The starting design was an 89-residue minibinder against a venom serine protease 34-like protein from Obtectomera, possibly just one domain of it.

Target: MIFKTLCFLLAVNYGVMQDRNCDFFQNVEPNQIYSVYSPGYPRNYTPGVQCRWYGVCPNGYHCRLDCPDINLPRSNMCSMDRLLISRTGDPQLSSAEYYCGRGTLSVTSVAQRLSIGLSTSSNSTGGRFACELRAQQ

Starting binder: MEVIKVKVGNGIILKIFLMGKKYSEEEKEELKEKALKAYEEKKEEILKAMDKYDAKDLSAIVAPDGKEFLFLVIDKDKKEPVDYYLVEN

Modelled complex:
């Protein structure tokens, strides 16, 4: 009884997975480099994971994302797993470009904001990706 | 991102991707040495894969823990990863 209560309180102290677990916000400094890794990189993420990364670059800058390793399971229309990119910085990612399969990616945001997402099915085999985020004039 | 290029024999240039932070020159030399050691551990398998895919390029990504290397065999035509090897050093 006491041990279960303590575990429940500890879970509350670390937050619910949806609150903090894979939602990231970054004010991008002009001379700093930031990594965006799938959970568990270089090992595959657990299928069903959902993640978001939201970058805000300095006024007058674009955000640049370079991904030298993308390896998501292939599926018809990327219906299983998607790496989502919004070059306009839509935090909902509702009209984001999406990718799956193996490859590389380089994108530059339209203005100073970039949104990145990982949407995965609990039925997928998992995958991985690694990207670098920086501000670019 | 910074990339270190190292000749590893057999006409292959290993590109080591330094992701997510700035590395000092000492850190770069240490990572280069670790990457070459990790390459030697999987060299036979990597060379076999490169021959199979007629690949001329090989990349390595340093894992976030700084200890593992993901080697990527790069297709010569599309310049994309076609095979991979994870090596802990």
């Amino acid at each position: 009884m006491i041990f279960k209560t303590l575990c429940f309180l500890l879970a509350v102290n670390y937050g619910v997975m949806q609150d903090r677990n894979c939602d990231f916000f970054q004010n991008v400094e002009p001379n700093q480099i930031y990594s965006v890794y799938s959970p568990g990189y270089p090992r595959n993420y657990t299928p069903g994971v959902q993640c978001r990364w939201y970058g805000v670059c300095p006024n007058g800058y674009h955000c640049r994302l370079d991904c030298p390793d993308i390896n998501l399971p292939r599926s018809n229309m990327c219906s299983m797993d998607r790496l989502l990119i919004s070059r306009t910085g839509d935090p909902q990612l509702s009209s984001a470009e999406y990718y799956c399969g193996r490859g590389t990616l380089s994108v530059t945001s339209v203005a100073q904001r970039l949104s990145i997402g990982l949407s995965t099915s609990s039925n997928s085999t998992g995958g991985r990706f690694a990207c670098e985020l920086r501000a670019q004039q | 991102m910074e990339v270190i290029k190292v000749k590893v024999g057999n006409g292959i240039i290993l590109k080591i991707f330094l992701m997510g932070k700035k590395y000092s020159e000492e850190e770069k030399e240490e990572l280069k040495e670790k990457a070459l050691k990790a390459y030697e551990e999987k060299k036979e398998e990597i060379l076999k894969a490169m021959d199979k895919y007629d690949a001329k390029d090989l990349s390595a990504i340093v894992a976030p823990d700084g200890k593992e290397f993901l080697f990527l065999v790069i297709d010569k035509d599309k310049k994309e990863p076609v095979d991979y090897y994870l090596v802990e050093n």

The binder sat with its strands and loops against the target. Its Met1, Phe17, Met19 and Ile61 gathered around target Pro68, while its Ala63, Pro64 and Leu86 covered the stretch from target Tyr37 to Arg43. Binder Leu70 and Tyr84 lay against target Arg128. All structures here were computed rather than measured, as was every call on whether binding rose, fell or held.

## Candidate 1

The Met19→Asn + Lys21→Arg variant's predicted affinity fell sharply, and it had no reliable pose. Binder Met19 had reached from a loop onto target Pro68, Ala130, Cys131 and Glu132, whereas Lys21 only grazed target Ile33. Putting a short, polar amide on that largely nonpolar patch was the likelier problem, though the mutations were not separated.

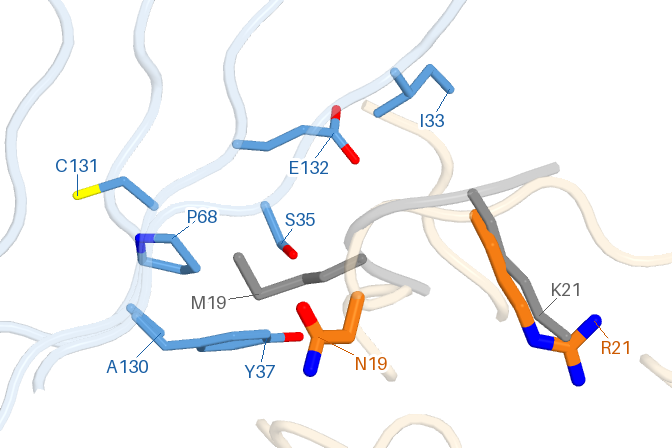
Met19→Asn + Lys21→Arg laid onto the earlier pose near target Ile33, Pro68 and Ala130, with old side chains gray, new ones orange and target residues blue. Throughout, dashed lines are the polar contacts of just the one model drawn; only those that persist from model to model count as bonds in the text.

## Candidate 2

Checked in silico, Leu72→Phe + Tyr84→Ile looked like a major downgrade, with no dependable placement. On neighboring binder strands, Leu72 had touched target Asp69 and Tyr84 had rested against target Arg128. An aromatic ring makes a good platform for arginine, which isoleucine may have failed to supply; phenylalanine may also have been too bulky at 72.

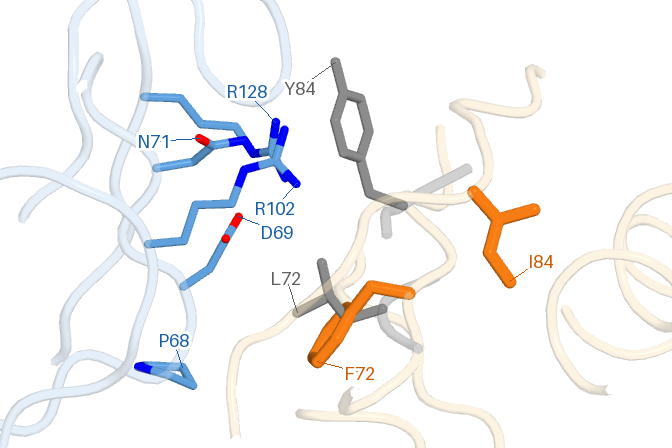
Leu72→Phe + Tyr84→Ile with target Asp69, Arg102 and Arg128.

## Candidate 3

With Gly20→Leu + Ala63→Arg, the modelled complex was much weaker and its arrangement uncertain. Binder Gly20 had made a backbone hydrogen bond to target Glu132, and Ala63 had nestled against target Pro42. Both loop residues were tiny, so crowding was a plausible cause. The new arginine could also have brought positive charge close to target Arg43.

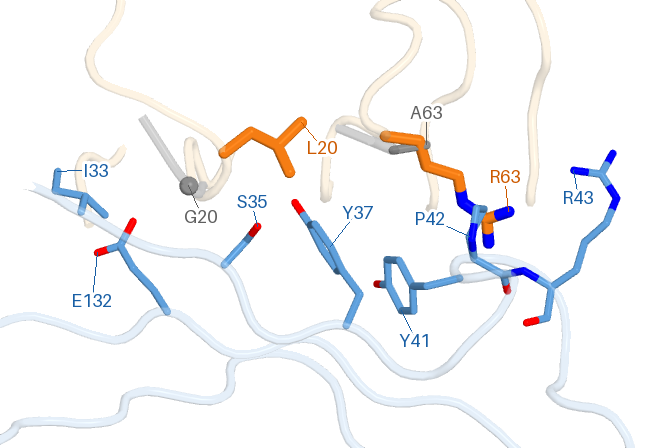
Gly20→Leu + Ala63→Arg laid onto the earlier pose near target Pro42, Arg43 and Glu132.

## Candidate 4

Given Leu72→Tyr + Pro81→Glu, the variant was expected to fall far short of the current lead, still the starting design. No trustworthy pose emerged. Binder Leu72 had met target Asp69, and Pro81 had lain against target Gly103. A second setback with a ring at 72 suggested limited room, but swapping a rigid proline for flexible, charged glutamate could equally have unsettled the neighboring loop.

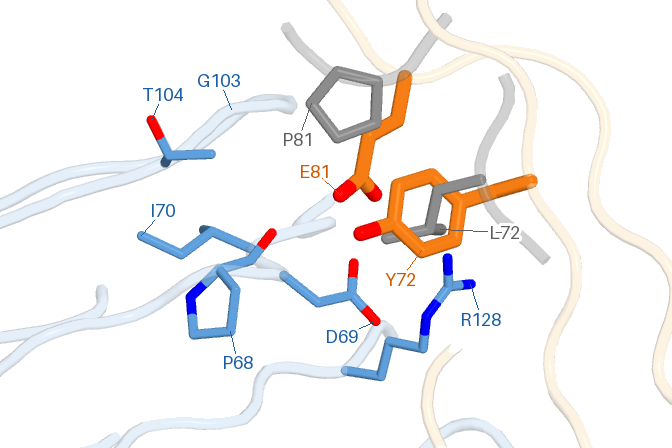
Leu72→Tyr + Pro81→Glu with target Asp69, Gly103 and Arg128.

## Candidate 5

For Glu68→Pro + Leu70→His, predicted affinity was far below the current lead's, and the binder could not be placed with confidence. Its Glu68 had formed a salt bridge with target Arg43, and its Leu70 had leaned on target Arg128. Proline removed the charge and constrained the loop, while histidine made a greasy strand position polar. Either could have hurt.

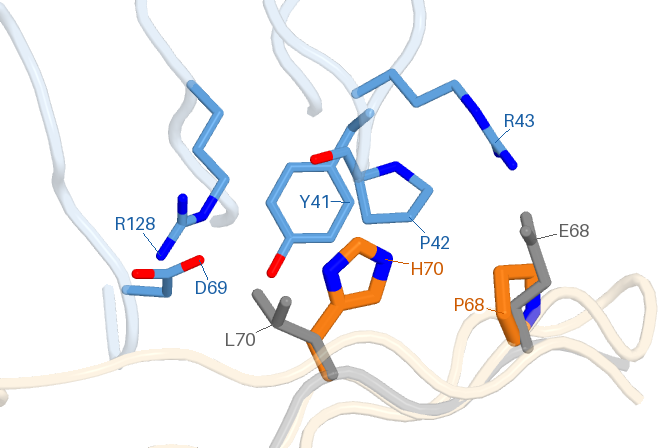
Glu68→Pro + Leu70→His laid onto the earlier pose near target Arg43 and Arg128.

## Candidate 6

The computed call for Ile61→Val + Ala63→Pro was that binding dropped steeply, leaving no credible pose. Binder Ile61 had spanned target Tyr41, Pro68 and Asp69 from a strand, and valine, one carbon smaller, may have left a gap. Proline at 63 may instead have bent the loop that held alanine against target Pro42.

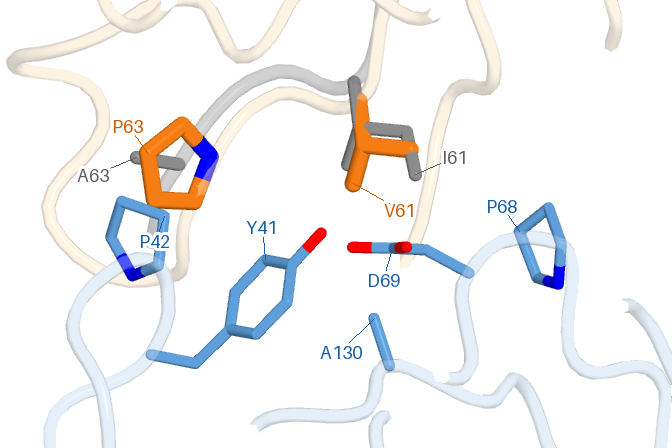
Ile61→Val + Ala63→Pro laid onto the earlier pose near target Tyr41, Pro42 and Pro68.

## Candidate 7

The Met1→Tyr + Met19→Asp variant's computed affinity decreased greatly, and its position on the target was unresolved. Both binder methionines had touched target Pro68 and Glu132, with Met1 also reaching Asp66. Aspartate at 19 would have stripped away nonpolar surface and put a negative charge near Glu132. Any separate cost of the tyrosine was unknown.

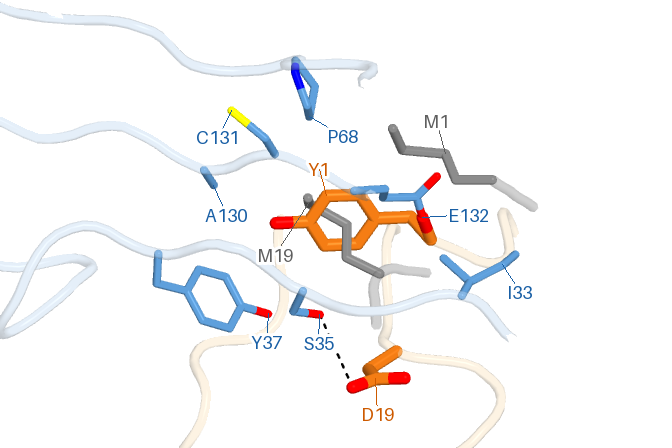
Met1→Tyr + Met19→Asp with target Pro68, Ala130 and Glu132.

## Candidate 8

In silico, Lys21→Tyr + Leu86→Glu came out as a severe downgrade without a convincing pose. Binder Lys21 had been peripheral, but Leu86 had covered target Pro42 and Arg43. Glutamate might seem a natural partner for that arginine, yet it offers a proline ring little to rest on. Lost nonpolar contact was therefore a reasonable suspect.

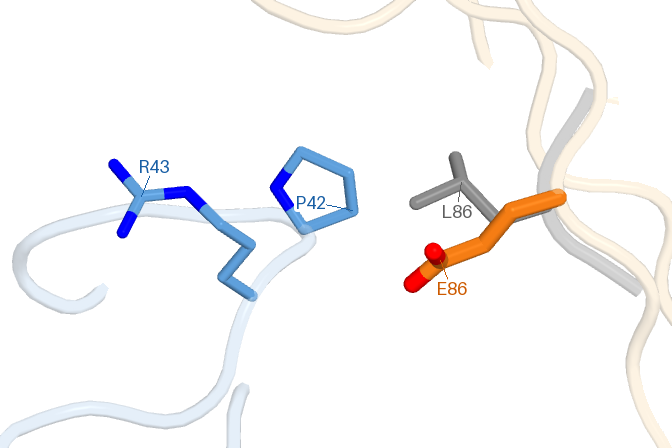
Leu86→Glu with target Pro42 and Arg43.

## Candidate 9

When Met1→Pro + Lys22→Gln was introduced, the predicted complex was tighter, and this became the current lead. Binder Pro1 kept methionine's contacts with target Asp66, Pro68 and Glu132 but lost its backbone hydrogen bond to Glu132. Gln22, like the lysine, only brushed target Asn31 and Ile33. A stiffer terminus might have helped, but the contacts did not explain the gain.

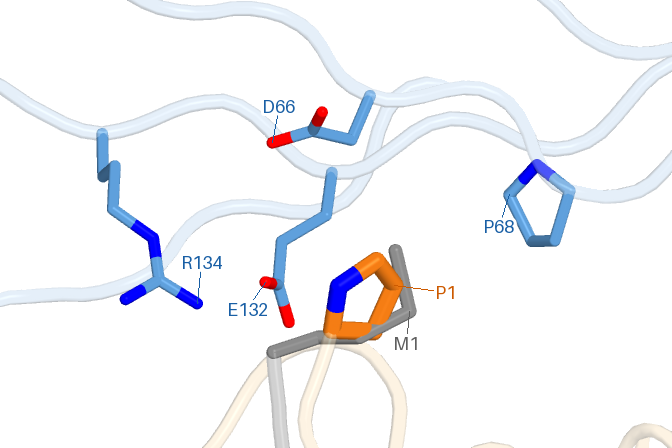
Met1→Pro with target Asp66, Pro68 and Glu132.

## Candidate 10

With Met19→Gly + Lys21→Tyr, the variant was expected to bind far less well than the current lead, and no firm pose was found. Glycine removed the entire binder side chain that had covered target Pro68, Ala130 and Cys131, probably leaving that patch bare. Tyrosine at 21, where lysine had skimmed target Ile33, could also have contributed.

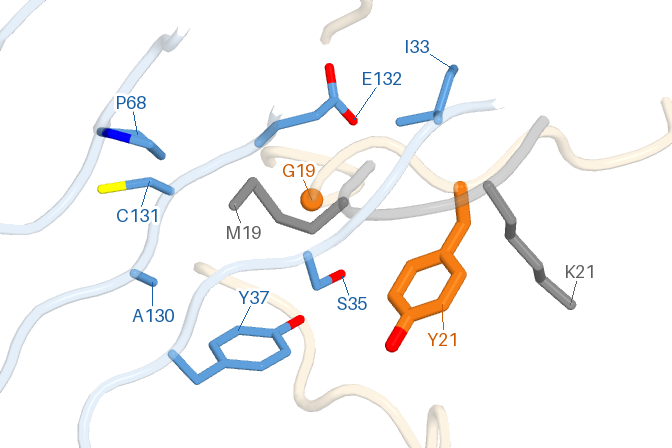
Met19→Gly + Lys21→Tyr laid onto the earlier pose near target Ile33, Pro68 and Cys131.

## Candidate 11

Leu18→Met + Leu86→Ile had higher predicted affinity than the current lead and replaced it. Binder Ile86 covered target Pro42 and Arg43 as leucine had, and position 18 still made only glancing contact with target Glu132. Unlike the earlier glutamate, isoleucine kept 86 nonpolar, and its branched shape suits strands. That might have helped, but the unchanged contacts singled out neither mutation.

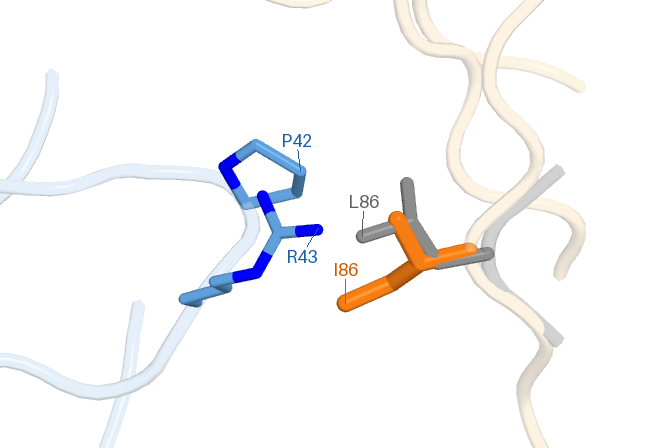
Leu86→Ile with target Pro42 and Arg43.

## Candidate 12

The prediction for Leu70→His + Val82→Ile was that binding went down heavily. Binder His70 retained leucine's contacts with target Pro42 and Arg128, added packing against Tyr41, and hydrogen-bonded to Tyr41 and Asp69. Ile82, like valine, hardly touched target Arg102. Elsewhere, binder Ile61 gained target Ala130 and binder Pro81 gained Gly103, while binder Pro1 lost target Pro68.

The added contacts thus did not account for the outcome. Histidine at 70 had now appeared in two poor candidates, so perhaps its hydrogen bonds did not repay the cost of burying a polar ring.

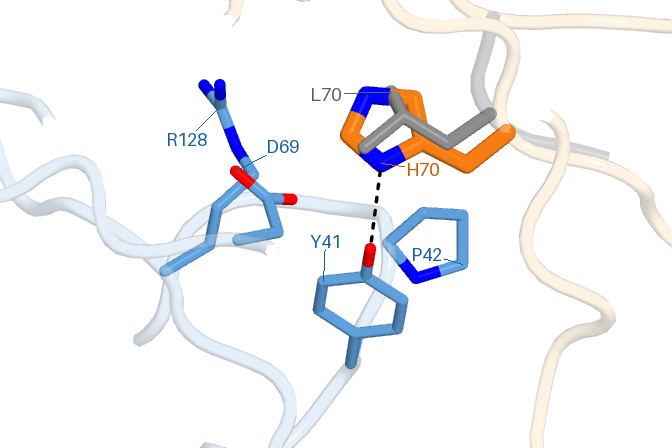
Leu70→His with target Tyr41, Pro42, Asp69 and Arg128.

## Candidate 13

The Met19→Lys + Tyr84→Arg variant's modelled affinity plunged, and its pose was unreliable. Lysine is about as long as methionine, but it would have carried a charge onto target Pro68, Ala130 and Cys131. Arginine at binder 84 replaced the ring against target Arg128 with a like charge, inviting repulsion.

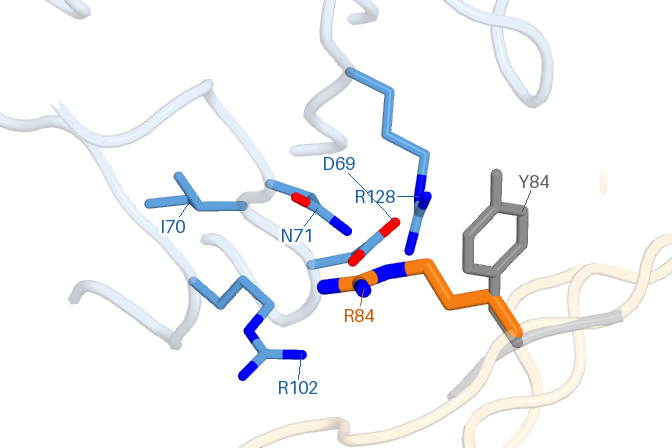
Tyr84→Arg laid onto the earlier pose near target Asp69, Arg102 and Arg128.

## Candidate 14

Evaluated in silico, Met19→Pro + Lys21→Glu looked like a large step down, with no settled binding mode. Proline is nonpolar, but probably lacked the reach of binder Met19 across target Pro68, Ala130 and Cys131, and could have distorted the loop. The charge reversal at 21, beside target Ile33, again prevented blaming position 19 alone.

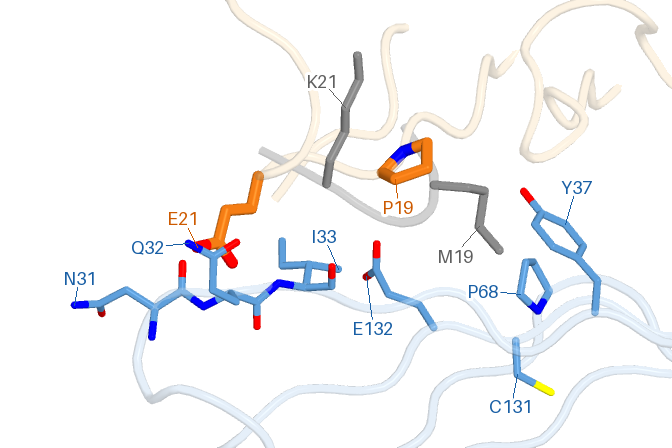
Met19→Pro + Lys21→Glu laid onto the earlier pose near target Ile33, Pro68 and Cys131.

## Candidate 15

Once Gly20→Arg + Glu68→Arg was introduced, the computed complex was far weaker and could not be confidently positioned. Binder Gly20 had bonded to target Glu132 through its backbone, and a large side chain may have upset that geometry despite the attractive charge. At binder 68, the salt bridge to target Arg43 gave way to a potential repulsion.

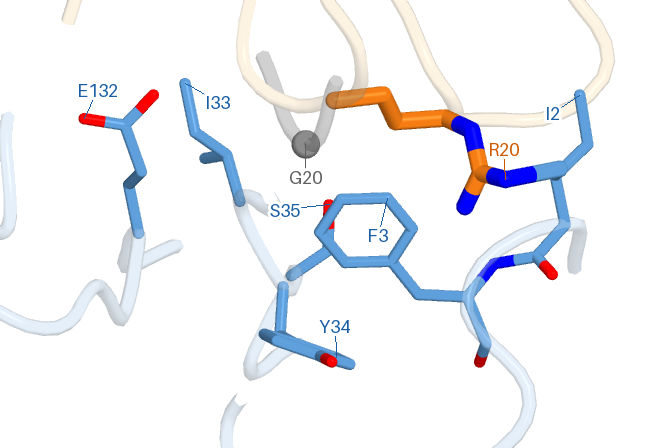
Gly20→Arg with target Ile33, Ser35 and Glu132.

## Candidate 16

Given Met18→Gly + Glu68→Asp, the variant was expected to surpass the current lead, and it took over. Binder position 18 remained marginal to target Glu132. The shorter Asp68 lost the salt bridge to target Arg43 and merely grazed Pro42, but binder Glu88 now paired with Arg43 instead. Binder Met19 also gained contact with target Tyr37.

Glycine may have let the adjacent methionine settle differently, and Arg43 still had an acidic partner. Neither mutation could be credited alone.

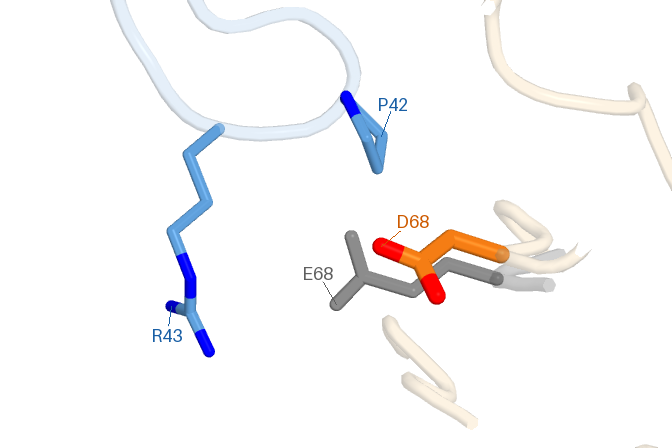
Glu68→Asp with target Pro42 and Arg43.

## The resulting design

Candidate 16 was the best overall, with a confidently modelled interface and far better predicted binding than the start. It carried Met1→Pro + Leu18→Gly (by way of methionine) + Lys22→Gln + Glu68→Asp + Leu86→Ile.

Final binder: PEVIKVKVGNGIILKIFGMGKQYSEEEKEELKEKALKAYEEKKEEILKAMDKYDAKDLSAIVAPDGKDFLFLVIDKDKKEPVDYYIVEN

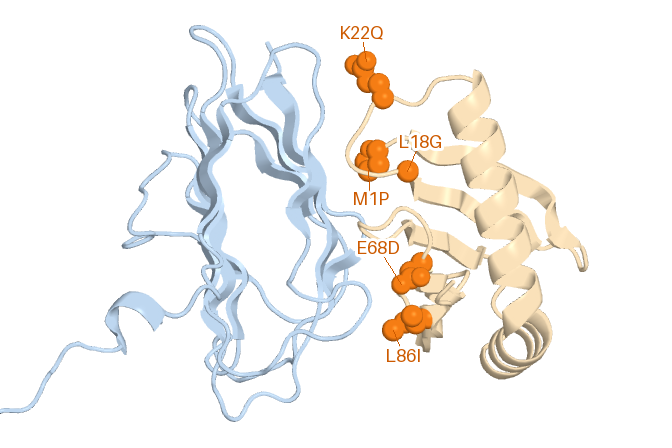
The whole final complex, with the target pale blue, the binder pale orange and side chains that differ from the start as orange spheres.

Since mutations always came in pairs, the preferences at individual positions were inferences. The predictions favored nonpolar cover around target Pro68, supplied by binder Pro1, Phe17, Ile61 and Met19, whose long, uncharged side chain also reached target Tyr37, Ala130 and Cys131. They favored small residues at binder 20 and 63, with Gly20 bonding to target Glu132 and Ala63 against Pro42. Binder Pro64 lay on target Tyr37 and Tyr41, and backbone hydrogen bonds joined binder Val62 to Tyr37 and binder Pro81 to Arg102.

Along the binder's strands, the predictions favored aliphatic side chains at 70, 72 and 86, and the Tyr84 ring against target Arg128. Target Arg43 appeared to want an acidic partner, which could come from binder 68 or 88. The changes to avoid, on these predictions, were shortening or charging Met19, enlarging Gly20 or Ala63, putting rings at 70 or 72, making 86 acidic, and placing positive charge opposite target Arg43 or Arg128.